How does a small helical protein grip a surface where acidic side chains lie among aromatic rings and valines? Nonpolar groups gain from being covered, but a carboxylate that loses its water needs a polar partner in return. That is the problem on the strands and loops of our target, an HTH LytTR-type domain-containing protein from Bacillota.

Target sequence: MRIIVEEDPVLTETEVIVRCKETTPQVMEMLAALRSYDQRLTGEREGRTYLLEAGQVLYIESVDKRTFLYTCDGVYETPLRLYELEERLVSRDFIRAGKSVIVNFGKVQSICPDLGGRLRLTLENGEMVGVSRQYAPDIRKKLGIPEKGRNVK

Starting minibinder, 65 residues: GAPDILRAFVERAAEEQAASGDPKAADQRFYRELRELMEELGVSNPNDWYRYYFFTVIRLRRARQ

Folding the sequences together gives this model.
């Protein structure tokens, strides 16, 4: 396998180009590894730095420029900003649920309407996270949830 | 009750952090002590308490400025 690194200052993000005669199972394994690498997040907890798989994260919350990754095992602080996480995780089921909150919808167990056009999410660990009125319509549309016919009677 | 004990603990820890000259050390102490207290009380799911701690710290710091 030949590896070439070319610097191009006009790029805004790193590109990986796989040139192959045909897409074999070995090429598919390499692509999966690249996706796994790109989906890892750095988190600090109790003075240690961890590499987290995105699938471990239940939701992300920013508080006064500090960004927190919440998992079933607790909280990690990340140097990444909320917008960077949103961009990095765009190919996953991470969806903005509020001004300062991103939720991993792969970890949502149930979704329930709440007052004022809001949603209430129950995560796999039993936690509840609210979706604000501003963000609820886009989430309903993305998940195929009827808006009017599902309201509480 | 356990919720009252945890709330009082978190509020005290947040006051210490907001006034601390070493906020990172205060956070690390809080993480350890919260884990120990929740184990003693037989409760799980610490994330609501982490969130309460972080928002309380910011509220206290803004009130001090």

Every structure here is predicted, and every verdict on binding is inferred from those models, with nothing measured.

The binder's helix 3 lies across target residues including E61, F68 and Y70, while helix 2 reaches the target's E46 and R66. Each round mutates the parent sequence, the best binder so far, and mutations carry forward only when the variant ranks better.

## Round 1: Positions 28, 45 and 54

What does Q28D+N45G+F54L do, touching helix 2, a loop and helix 3? The variant ranks far worse and cannot be placed confidently on the target. In the parent sequence, Q28 rests against target E46, N45 grazes target N125 and E127, and F54 covers target F68. Losing the ring is one possible cause, but the mutations cannot be separated.

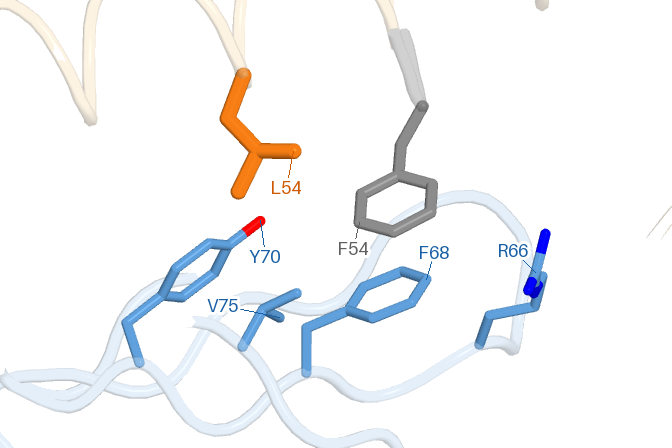
F54L is overlaid on the earlier pose, with the old side chain gray, the new one orange, and target R66, F68, Y70 and V75 blue. These views use one predicted model apiece and draw its polar contacts as dashes; the discussion ignores those that don't recur across predictions.

## Round 2: Position 58

How does I58Y fare on helix 3? It is predicted to bind far worse. I58 sits against target D64, and with tyrosine no reliable pose emerges, perhaps because the ring crowds that target loop.

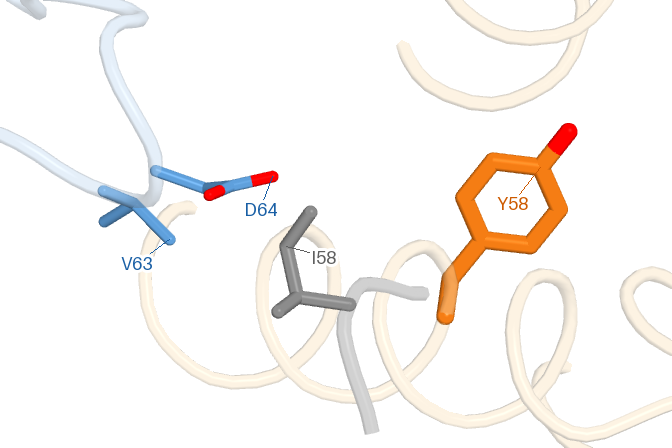
I58Y is laid onto the earlier pose beside target V63 and D64.

## Round 3: Position 55

What about exchanging rings on helix 3 with F55H? This ranks far better and joins the parent sequence. Histidine keeps phenylalanine's packing against target E61 and V63 and adds a hydrogen bond to E61. Binder Y31 also gains contact with target V75. The likely benefit is that a covered carboxylate now has a polar partner.

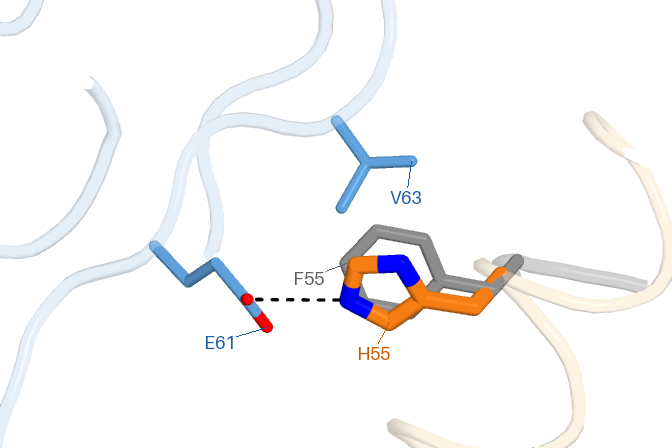
F55H is shown with target E61 and V63.

## Round 4: Position 54

Next door, what comes of F54I? Predicted binding is far worse. Phenylalanine spans target F68 and V75, whereas isoleucine reaches only F68, and binder D27 loses its salt bridge to target R66. A branched aliphatic group seems a poor substitute for a flat ring here.

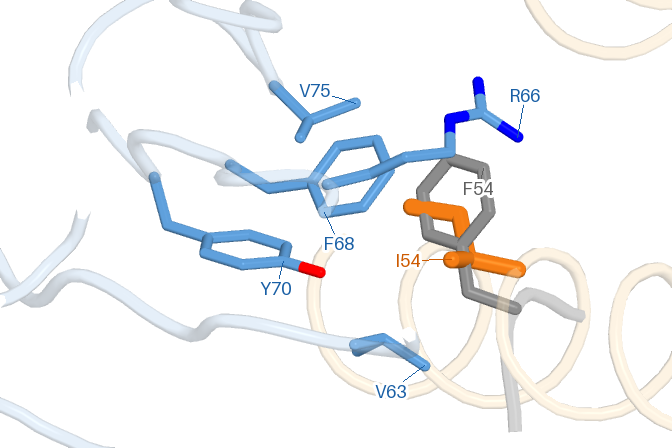
F54I appears among target V63, R66, F68, Y70 and V75.

## Round 5: Positions 31, 47 and 58

Where would you place Y31L+N47F+I58N, on helices 2 and 3? It ranks far worse, with no dependable pose. N47 normally lies against target Y70 and hydrogen-bonds to target E127 and the T71 backbone, bonds a phenyl ring cannot make. Yet Y31, against target E46 and V75, and I58, against target V63 and D64, change too, so the blame may be shared.

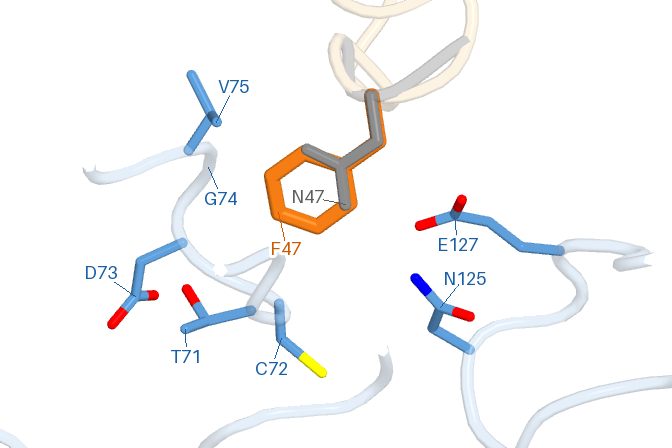
N47F is superimposed on the earlier pose near target T71, G74, N125 and E127.

## Round 6: Position 62

What follows when R62M removes a charge late in helix 3? The design ranks worse. Arginine forms a salt bridge with target D64, while methionine finds no lasting contact, so the lost charge pair probably explains the decline.

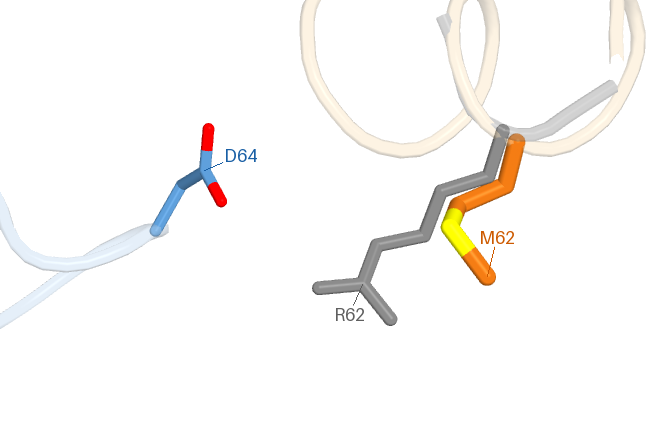
R62M is drawn with target D64.

## Round 7: Position 54 again

How does the larger ring of F54W compare? It is predicted to bind far worse. The fit of F54 against target F68 and V75 gives way to an uncertain pose. Taken with isoleucine, this suggests that phenylalanine's particular size and shape matter.

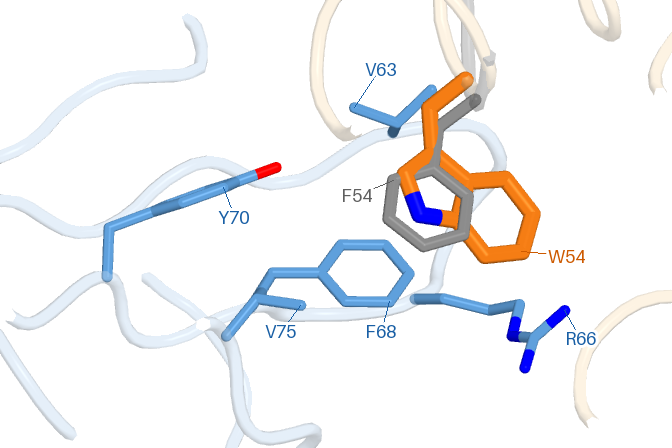
F54W is shown amid target V63, R66, F68, Y70 and V75.

## Round 8: Along helix 3

What do you expect from R51L+I58V+R62G? The combination ranks far worse, and its placement is unreliable. In the parent sequence, R51 lies along target Y59 and Y70 and pairs its charge with target E61. Leucine cannot supply that charge, but the trimmed I58 and the loss of R62, already costly with methionine, may also contribute.

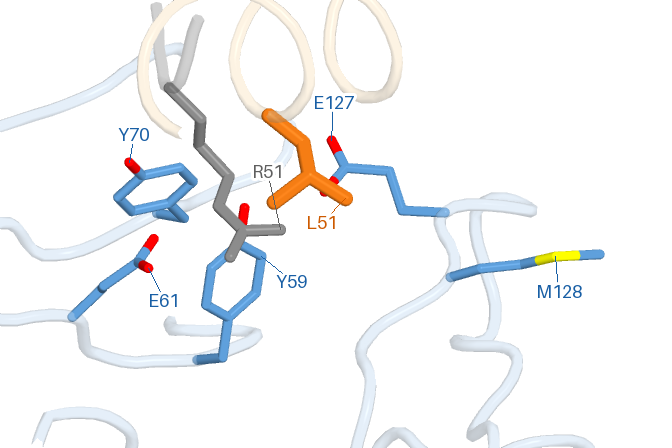
R51L appears with target Y59, E61, Y70 and E127.

## Round 9: Position 17

Over on helix 1, what does Q17F do? It ranks worse. Both side chains only brush target R66. Elsewhere, binder Q28 gains contact with target G47 and binder Y50 loses target G74, shifts that do not clearly explain the result.

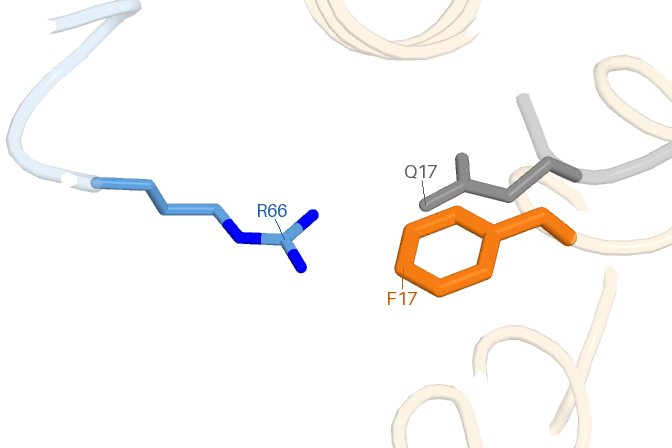
Q17F is pictured with target R66.

## Round 10: Position 32

And R32K, trading positive side chains on helix 2? The ranking is about the same, so R32 stays. Neither residue holds a steady contact with the target, which fits the lack of effect.

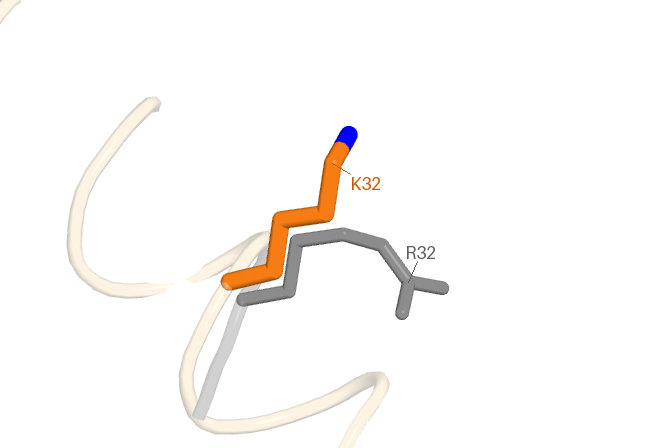
R32K is shown with no target residue near enough to draw.

## Round 11: Position 58 again

What happens when I58A leaves just a methyl group? The variant is predicted to bind better and becomes the parent sequence. Isoleucine touches target V63 and D64; alanine keeps only D64, while binder F54 gains contact with target R66. Given the tyrosine result, a small residue may let helix 3 settle more comfortably.

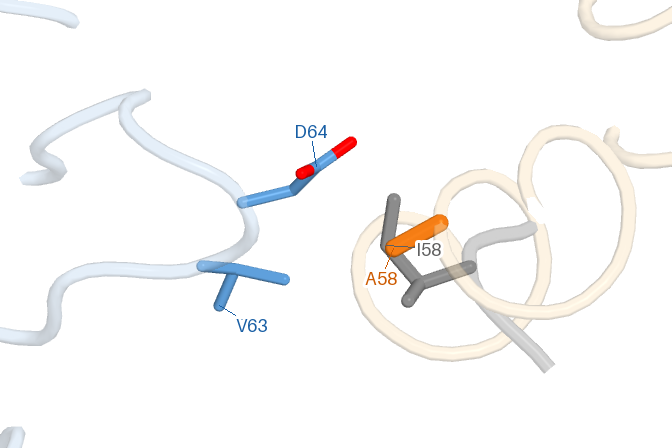
I58A sits beside target V63 and D64.

## Round 12: Positions 50, 55 and 58

How does helix 3 respond to Y50I+H55K+A58R? This design ranks far worse and yields no trustworthy pose. It replaces the ring lying on target G74 and V75, changes a partner of target E61, and returns bulk beside target D64. Crowding at 58 would fit earlier rounds, though no mutation is isolated here.

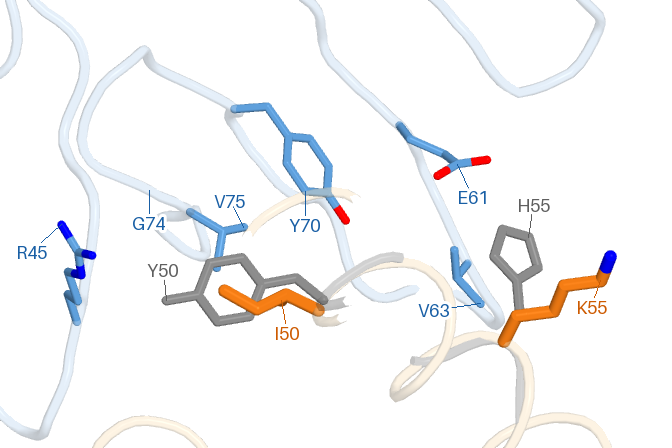
Y50I and H55K are overlaid on the earlier pose with target R45, E61, V63, Y70, G74 and V75.

## Round 13: Position 31

What is the effect of Y31Q on helix 2? Predicted binding is about the same, and Y31 remains. Glutamine gives up tyrosine's contact with target V75 but stays against target E46 and hydrogen-bonds to its backbone, plausibly an even trade.

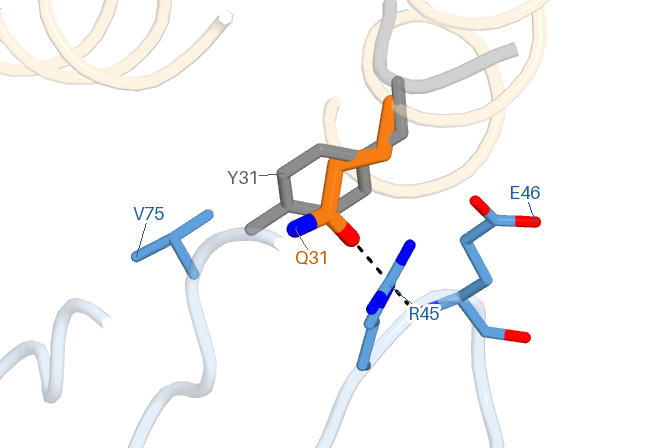
Y31Q is drawn with target R45, E46 and V75.

## Round 14: Position 35

One helical turn along, how does R35W do? It ranks worse. The salt bridge to target E46 disappears, and tryptophan makes no stable contact in exchange. As at binder position 62, an acidic loop residue appears to favor a positive partner.

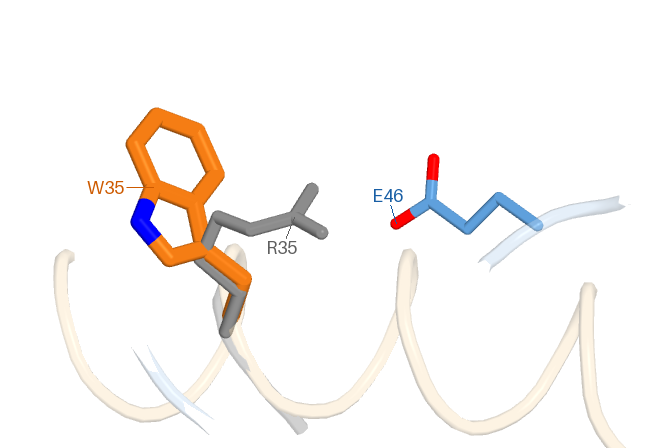
R35W appears with target E46.

## Round 15: Positions 28, 45 and 48

Where does Q28D+N45L+D48P land? It ranks better, and all three mutations enter the parent sequence. D28 rests on target E46 as glutamine does, while L45, in the loop, turns a glancing contact with target N125 into packing. Early in helix 3, where proline is often tolerated, P48 nestles against target E127 in place of a like charge. Relieved repulsion and added packing are both plausible, but no single mutation can take the credit.

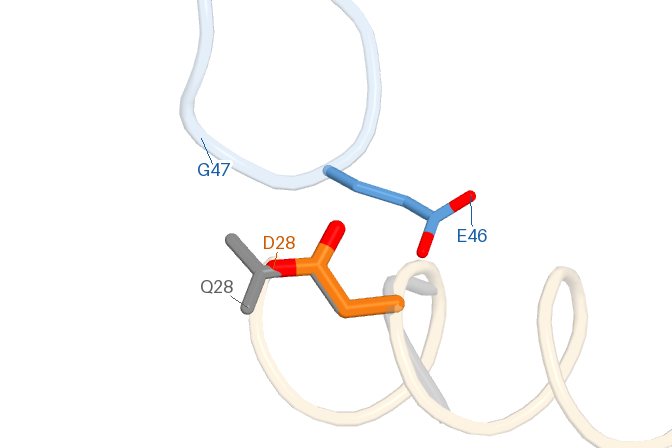
Q28D is shown beside target E46 and G47.

## Round 16: Position 55 again

What does H55K do alone? It ranks about level, so H55 is retained. Lysine keeps contact with target V63 and replaces the hydrogen bond to target E61 with a salt bridge. Either polar partner seems to serve, which points toward Y50I, A58R or the combination as the trouble in round 12.

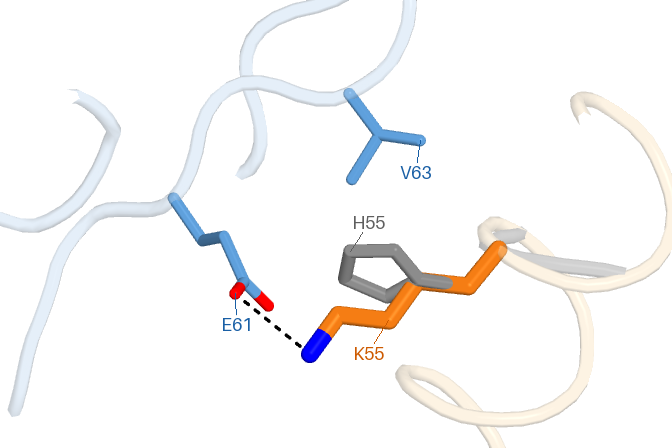
H55K is pictured with target E61 and V63.

## Round 17: Across three helices

How would you rank Q17Y+Y31F+N47S? It is predicted to bind far worse. Y17 gains a hydrogen bond to target R66, F31 still touches target E46 and V75, and binder R61 gains a salt bridge to target D64. S47 keeps target Y70 and E127 but loses asparagine's bond to the target's T71 backbone. That loss is suspect, but so is a ring at 17, given Q17F.

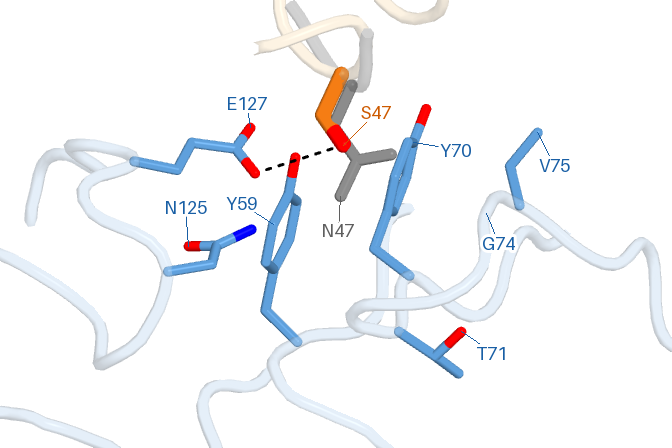
N47S appears among target Y59, Y70, T71, N125 and E127.

## Round 18: Position 24

What results when K24Q removes a charge from helix 2? The design ranks about the same, and K24 stays. Lysine pairs with target E77 but also sits near the positive target R66, whereas glutamine has no persistent contact. Losing an attraction and a repulsion together may cancel out.

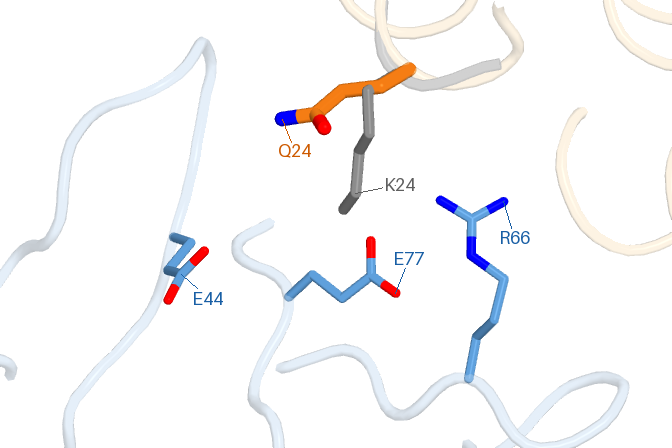
K24Q is shown with target E44, R66 and E77.

## What the target asks of a binder

The best design carries Q28D+N45L+D48P+F55H+I58A. It ranks far better than the start, with a confidently predicted interface.

Final sequence: GAPDILRAFVERAAEEQAASGDPKAADDRFYRELRELMEELGVSLPNPWYRYYFHTVARLRRARQ

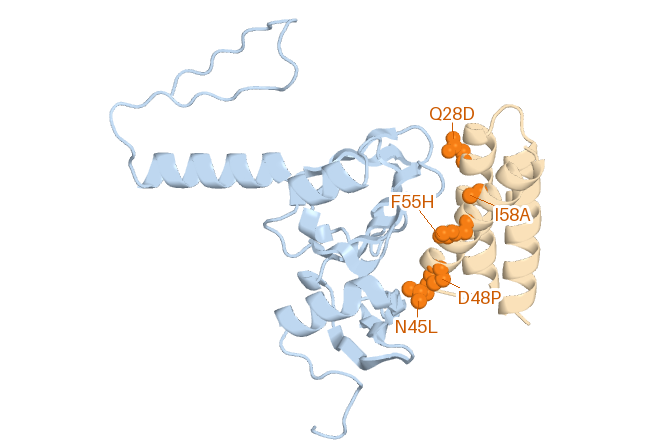
The final complex shows the target in pale blue, the binder in pale orange, and side chains that differ from the start as orange spheres.

So what do the predictions favor? Binder helix 3 carries most of the interface. They favor phenylalanine at 54 over target F68 and V75, histidine or lysine at 55 to partner target E61, and a small residue at 58 beside target D64. Binder N47, Y50 and R51 supply hydrogen bonds, packing and a salt bridge, and look worth keeping, although they are only ever mutated in combinations.

Around this core, the predictions prefer arginine at 35 for target E46, and at 62, though its bridge to target D64 is not seen in the final model. Binder D28, L45 and P48 are favored as a set, while 24, 31 and 32 each tolerate a polar replacement. What they disfavor is reshaping F54, adding bulk at 58 or a ring at 17, and giving the target's carboxylates nonpolar neighbors in place of positive or hydrogen-bonding partners.